Biochemist: A tryptophan lies among the strands of this site, on the small subunit of Paraburkholderia acetolactate synthase. The binder is a nanobody, numbered sequentially along its chain.

The target is: MPENDRFRHQLQVTFTSDNEDAYASLERVTGCARRTGVELMSLRITRRGFHCHAWLRVGSDSRAAIDLLSNRLSAVIGLDDLLCCSDDVRVDSVD

The starting nanobody is: EVQLVESGGGLVQAGGSLRLSCVASGISLGGRVLAWYRQPPGNERDWVATILGDATLYADSVKGRFTVSRDNAKNTLYLQMNSLEPEDTATYYCWDLQRDIWGQGTLVTVSS

This is the structural model for those sequences.
């Protein structure tokens, strides 16, 4: 089985929400990722003061899946407070 | 060892400007999620801005007045603060979200 820590194509997603909106925002983002069929690689969510910060990395062997997710997230009403950055990761390196 | 070091804080009159720097060592800042936070006296740290790649987000309280940027060649994160208000008085920190590493902070005091 290939190393499940590595995929050819990856997307970083980060968002910041008010504490009371954190679950809803997380559900929207992770729901989009699940429906798109990308693999969750890492997730960190941290409450700090009046905000929650989330960062996640998803991966796929399909660049089209990564691009589709990025487009879906940027188009969803109520997700205006997030950033995406796509990566092509060499198989022999992991940050 | 990985370190983040902020500088550029000081005393400034309301309406003034400052540029803060956060220099990283032991890690490359390129491609990372980086943020600025501030801690007003007697209060919790509060989010100011986030950068990932070329994209940025800002807290409503600073939108239009503050600009975050990154110079990967200098391994430095910047916060340009314009139209400063007394409510901006705080210790400002840079944060690498992925490693959960904070700098030591730099104090900004805005007098009326």
């Amino acid at each position: 089985m290939p190393e499940n820590d590595r995929f050819r194509h990856q997307l970083q997603v980060t968002f910041t929400s008010d504490n009371e909106d954190a679950y809803a925002s997380l559900e929207r983002v992770t729901g989009c990722a699940r429906r798109t069929g990308v693999e969750l690689m890492s997730l960190r969510i941290t409450r700090r003061g009046f905000h929650c910060h989330a960062w996640l990395r998803v991966g796929s062997d399909s660049r089209a899946a990564i691009d589709l997710l990025s487009n879906r997230l940027s188009a969803v009403i109520g997700l205006d407070d997030l950033l995406c950055c796509s990566d092509d990761v060499r198989v022999d390196s992991v940050d | 060892e990985v370190q983040l070091v902020e500088s550029g804080g000081g005393l400034v009159q309301a309406g003034g400007s400052l540029r803060l720097s956060c220099v990283a060592s032991g890690i490359s800042l390129g491609g990372r999620v980086l943020a600025w936070y501030r801690q007003p006296p007697g209060n919790e740290r509060d989010w100011v801005a986030t950068i990932l790649g070329d994209a940025t987000l800002y807290a409503d309280s600073v939108k239009g007045r503050f600009t975050v940027s990154r110079d990967n060649a200098k391994n430095t994160l910047y916060l340009q603060m314009n139209s400063l208000e007394p409510e901006d008085t705080a210790t400002y920190y840079c944060w690498d979200l992925q490693r959960d590493i904070w700098g030591q902070g730099t104090l900004v005091t805005v007098s009326s």

Structural biologist: That tryptophan is target W55. All structures and binding changes here are computed, with nothing measured at the bench. Each mutant is compared with the template, the best nanobody so far.

Biochemist: Does L97->V, in CDR3, weaken the interaction?

Structural biologist: No, predicted binding is essentially unaffected, so the template stays. Leucine rests against target H53 and W55, whereas valine only grazes target R44 and H53. Binder Q98 also loses its hydrogen bond to target Q12, at no apparent cost.

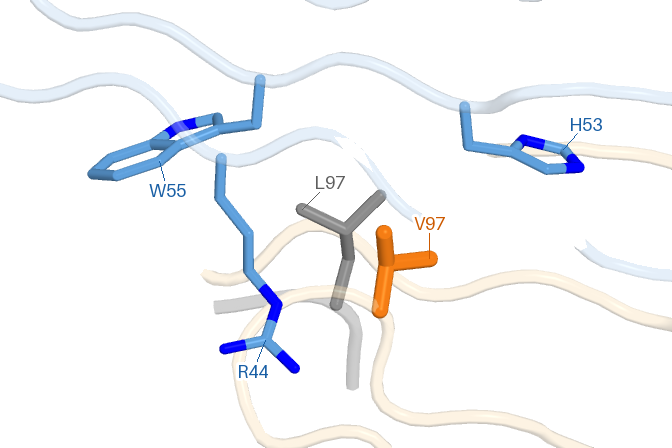
L97->V near target R44, H53 and W55, with the old side chain gray, the new one orange and target residues blue. These views use one predicted model apiece and draw its polar contacts as dashes; a bond that most other predictions lack is treated as absent in the text.

Biochemist: If V33->A in CDR1 is the only difference, does binding stay the same?

Structural biologist: No, it is predicted to increase, and this becomes the template. Valine touches target T14 and W55; alanine keeps only W55. Binder L52 gains target V13 and binder D100 gains target R44, though binder Y37 and Q98 lose contacts. Perhaps the smaller residue lets the surrounding loops settle.

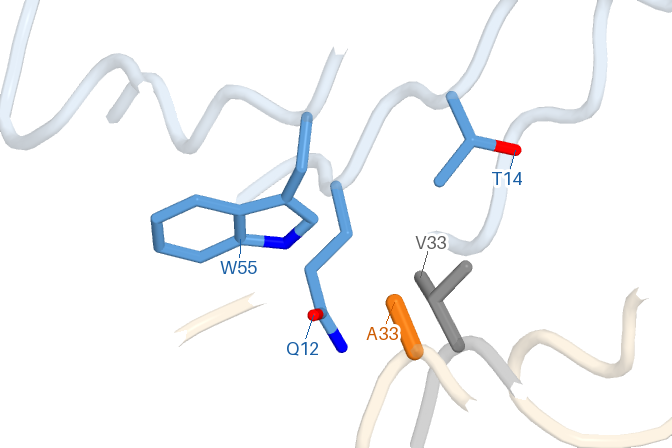
V33->A with target Q12, T14 and W55.

Biochemist: Which way does A33->Q move binding?

Structural biologist: Sharply downward in the prediction, with no reliable docking. A long polar side chain probably fits poorly where alanine meets target W55. Alanine stays.

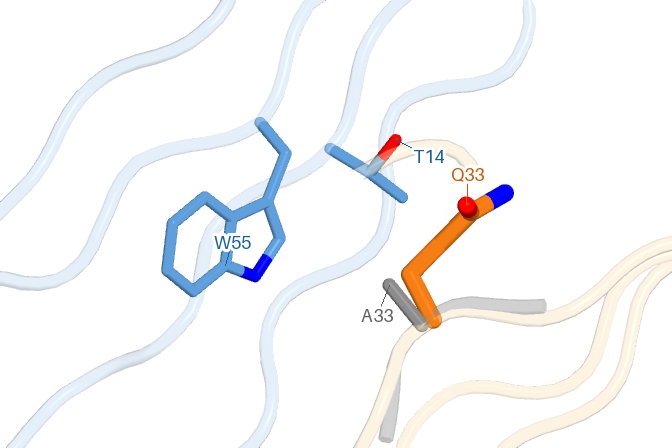
A33->Q with target T14 and W55.

Biochemist: Does L52->V, in CDR2, do anything?

Structural biologist: Yes, it strengthens predicted binding and is carried forward. Leucine spans target Q12, V13, L83, C84 and C85, while valine keeps Q12, L83 and C85. Both suit this largely nonpolar patch, and the lost contacts don't explain the gain.

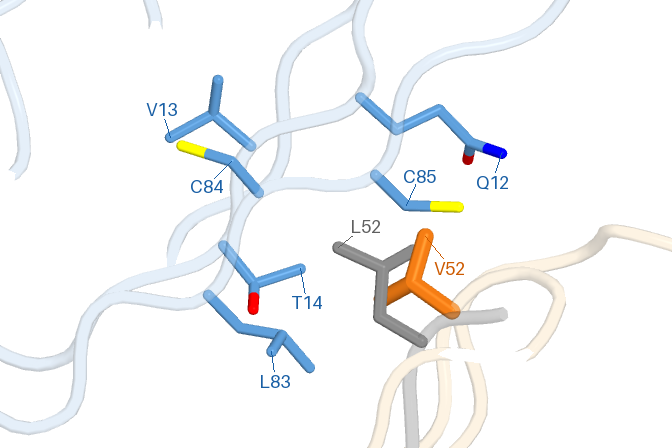
L52->V with target Q12, V13 and L83 to C85.

Biochemist: What does L97->V do on this template?

Structural biologist: It badly erodes predicted binding, so leucine stays. Leucine now bridges target T14, H53 and W55, and valine reaches only W55. With binder residue 33 no longer covering target T14, leucine's length may matter more.

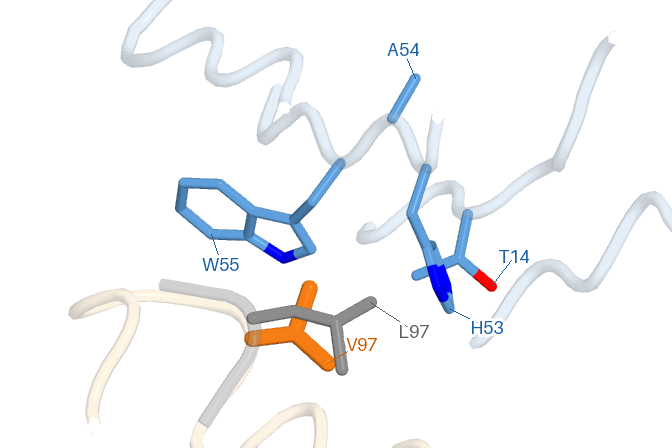
L97->V with target T14, H53 and W55.

Biochemist: Sort R32->K with L57->Y: stronger, weaker or no change?

Structural biologist: A much weaker binder, computationally, with no dependable pose, and it is dropped. In the template, binder R32 in CDR1 just brushes target Q12, and binder L57 in CDR2 lies against target D81 and L83. Tyrosine may be too bulky there, but the mutations can't be separated.

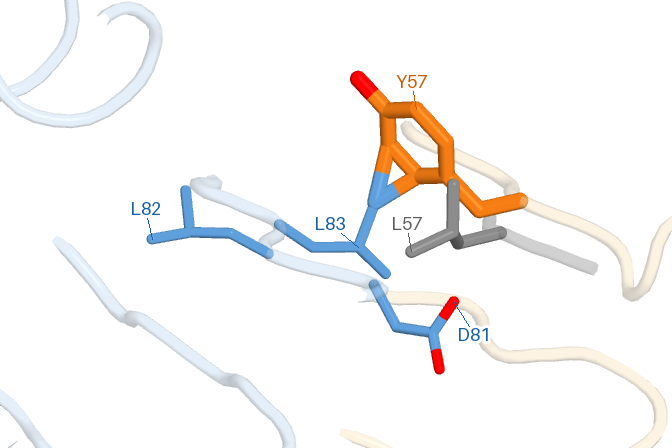
L57->Y with target D81, L82 and L83.

Biochemist: Does Q98->E, in CDR3, weaken the interaction?

Structural biologist: No, the modelled interaction is about the same, and the template holds. Glutamate keeps the backbone hydrogen bond to target R44 and the contact with target W55, adding a salt bridge to target R57. The cost of stripping water from both charges may offset their attraction.

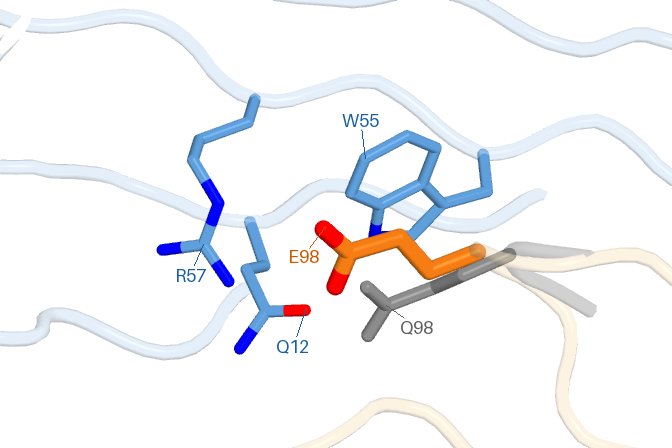
Q98->E with target Q12, W55 and R57.

Biochemist: With V52->Q alone, does binding remain the same?

Structural biologist: No, it is expected to fall steeply, and no convincing complex forms. Valine sits against target Q12, L83 and C85, where a polar amide is probably poorly accommodated. Valine stays.

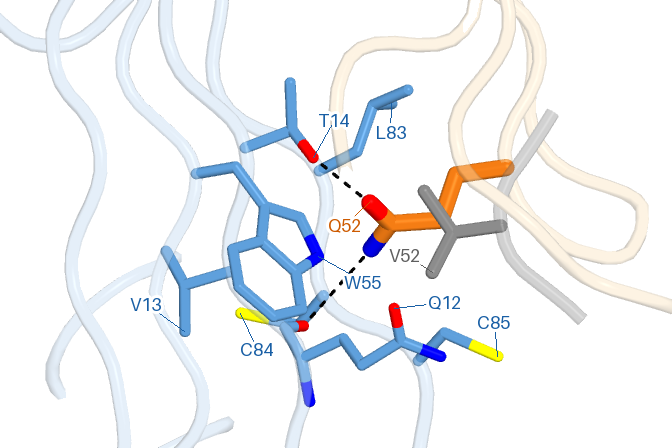
V52->Q with target Q12, L83, C85 and their neighbours.

Biochemist: What is the direction for V52->L with L57->A?

Structural biologist: Upward: predicted binding improves, and both enter the template. Leucine regains target V13 and C84, and alanine still touches target D81 and L83, although binder Y37 loses a hydrogen bond to target H51. This mutant differs from the earlier, surpassed V33->A template only by L57->A, so alanine appears preferable alongside binder L52. Two leucines may crowd each other around target L83.

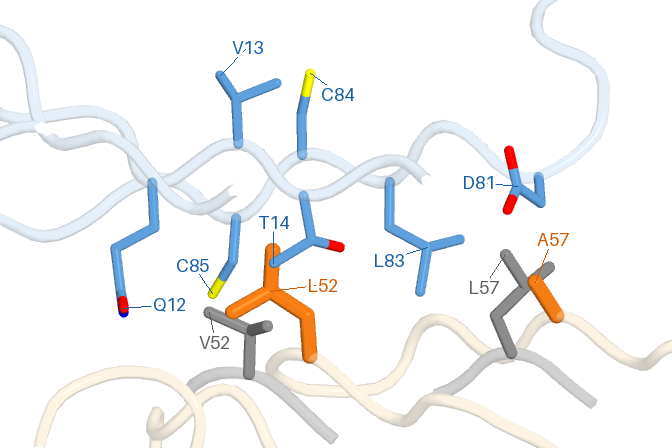
V52->L and L57->A with target V13, D81, L83 and C84.

Biochemist: Does G31->Y, in CDR1, do anything at all?

Structural biologist: Not really, it is predicted to be neutral and isn't kept. Either residue hydrogen-bonds to target Q12 through its backbone, and the ring adds no contact.

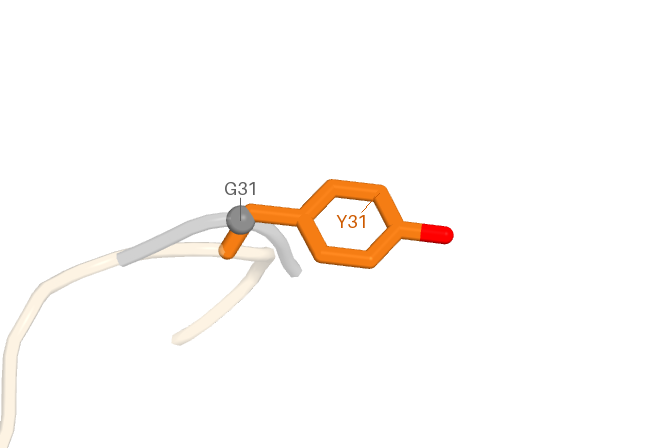
G31->Y, with no target residue close enough to be drawn.

Biochemist: Briefly, how does L97->N change binding?

Structural biologist: It severely erodes modelled binding, so leucine remains. Asparagine hydrogen-bonds to target H53 and still touches target W55, but gives up target T14, while binder W95 loses target T46. A polar bond seems a poor substitute for nonpolar coverage here.

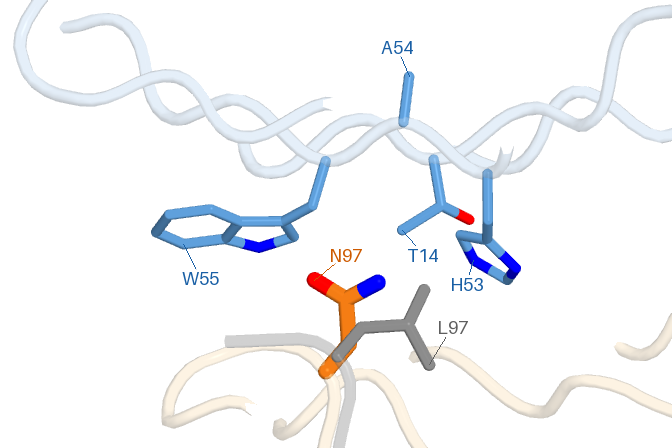
L97->N with target T14, H53 and W55.

Biochemist: Which bin takes T56->R with L97->R?

Structural biologist: Far weaker by prediction, with no trustworthy pose, so neither is kept. Binder T56 in CDR2 only skims target L83, while binder L97 covers target T14, H53 and W55. Putting a charge in leucine's place, on an arginine-rich face, is a plausible problem, though neither mutation is isolated.

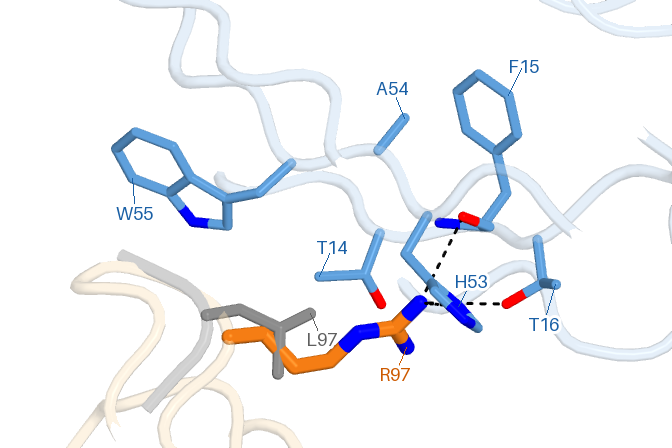
L97->R with target T14, T16, H53 and W55.

Biochemist: Does L52->Y with Q98->V weaken the interaction?

Structural biologist: Yes, greatly in the prediction, and the docking becomes uncertain. The template stays, with binder L52 on the patch around target L83 and binder Q98 beside target R44 and W55. The ring may be too large, but valine could also contribute.

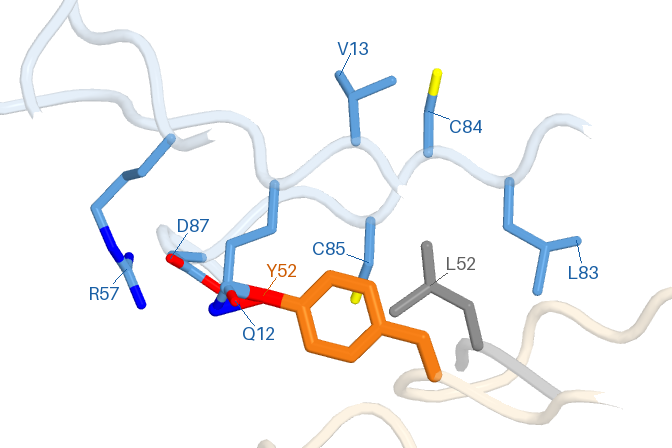
L52->Y with target Q12, V13 and L83 to C85.

Biochemist: If A33->Q and T50->N are the only differences, is binding unchanged?

Structural biologist: No, computed binding drops a long way, and both are discarded. Glutamine touches target T14 as well as W55, while asparagine, in CDR2, trades threonine's contact with target L83 for a hydrogen bond to target T16. Binder L52 gains target T14, but binder L97 loses it, and binder D100 loses target R44. Glutamine may displace CDR3, which fits its earlier result without clearing asparagine.

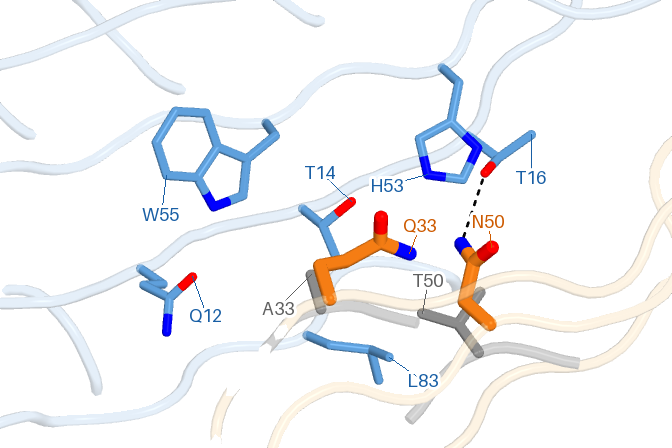
A33->Q and T50->N with target T14, T16, W55 and L83.

Biochemist: Which direction for A55->K with Q98->E?

Structural biologist: Upward in the prediction, giving a new template. In CDR2, alanine's contact with target L83 gives way to a lysine hydrogen bond with the backbone of target C84. Glutamate keeps glutamine's contacts, this time without a salt bridge. Binder L97 gains a backbone hydrogen bond to target R44, and binder W95 loses target T46. Q98->E was neutral earlier, which hints at the lysine, but lysine is never tested alone.

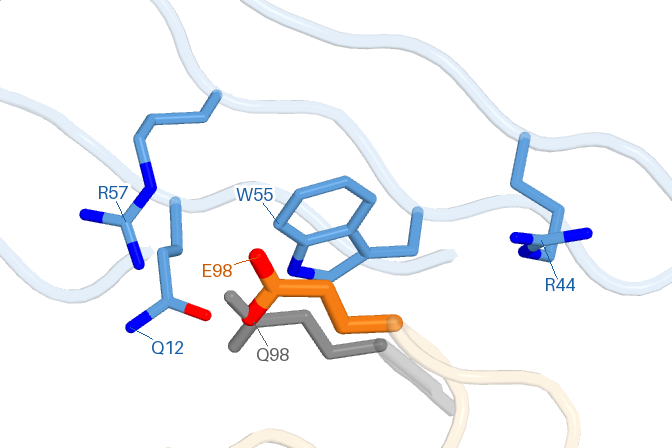
Q98->E with target Q12, R44, W55 and R57.

Biochemist: Does L97->V do anything in this background?

Structural biologist: Yes, it weakens predicted binding, and leucine stays. Valine retains the backbone bond to target R44 and touches target W55, but seems too short for target T14 and H53.

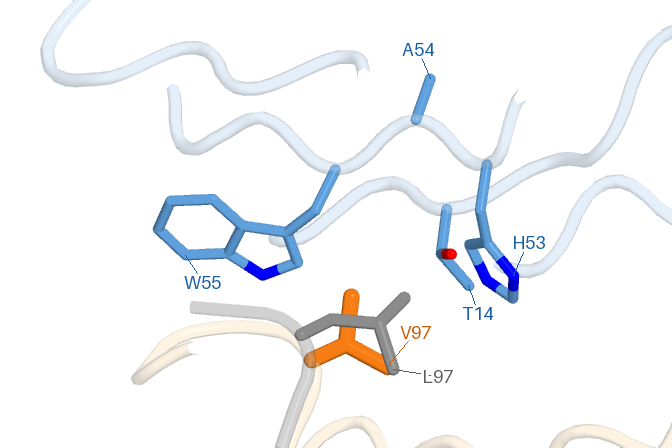
L97->V with target T14, H53 and W55.

Biochemist: In short, what do L52->F and D100->H do together?

Structural biologist: They heavily erode expected binding and are not adopted. Phenylalanine keeps leucine's contacts except target V13, and binder G31 loses its bond to target Q12. Histidine, in CDR3, still touches target R44 but lacks aspartate's complementary charge. Either ring bulk or lost charge could be responsible.

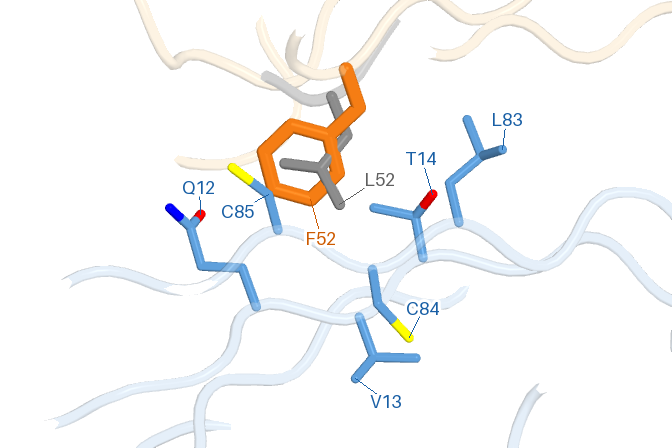
L52->F with target Q12, V13 and L83 to C85.

Biochemist: Is W95->D, in CDR3, stronger, weaker or no change?

Structural biologist: No real change is predicted, so the template stands. Tryptophan's contact with target H53 is exchanged for a salt bridge to target R48. Binder D46 gains target F50, while binder L97 loses its bond to target R44 and its contact with target W55. The gains and losses may cancel.

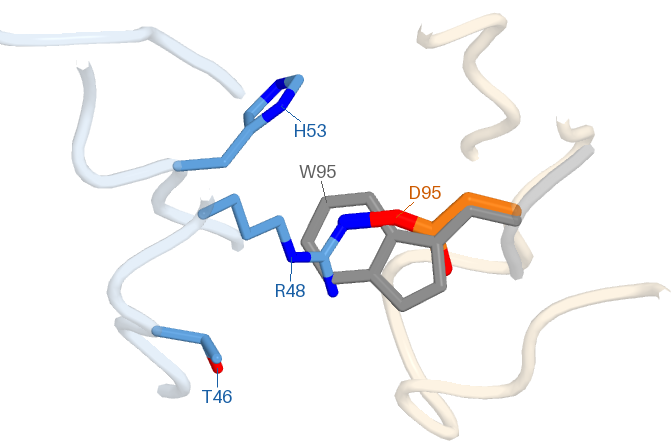
W95->D with target T46, R48 and H53.

Biochemist: Which design is best overall?

Structural biologist: The one carrying V33->A, A55->K, L57->A and Q98->E. It is predicted to bind far better than the start, with a confidently modelled interface.

Its sequence is: EVQLVESGGGLVQAGGSLRLSCVASGISLGGRALAWYRQPPGNERDWVATILGDKTAYADSVKGRFTVSRDNAKNTLYLQMNSLEPEDTATYYCWDLERDIWGQGTLVTVSS

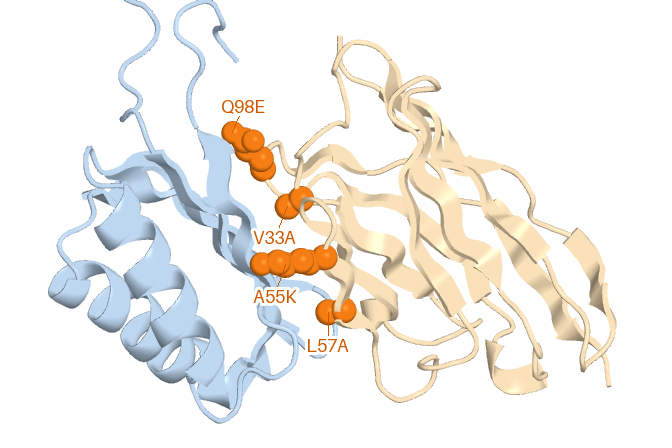
The whole final complex, with the target pale blue, the binder pale orange and side chains that differ from the start as orange spheres.

Biochemist: So what does this target want from a binder?

Structural biologist: The predictions favor aliphatic side chains at two main spots: leucine at binder 97, across target T14, H53 and W55, and leucine or valine at binder 52, against target Q12, L83 and C85. Beside them, they favor alanine at binder 33 and, with leucine at 52, at binder 57. Framework Y37, W47 and W102 supply aromatic contacts around target T16, R48 and H53, though none is varied.

Polar contacts complete the interface: binder G31 bonds to target Q12, binder K55 to the backbone of target C84, and CDR3 backbone to target R44. Binder 31, 95 and 98 tolerate the substitutions tried singly, but new salt bridges bring no net predicted gain.

The predictions argue against glutamine at binder 33 or 52, and against shortening binder 97 or making it polar once 33 is alanine. Aromatic rings at binder 52 or 57 and arginine at 97 also look unfavorable, although that evidence comes only from double mutants.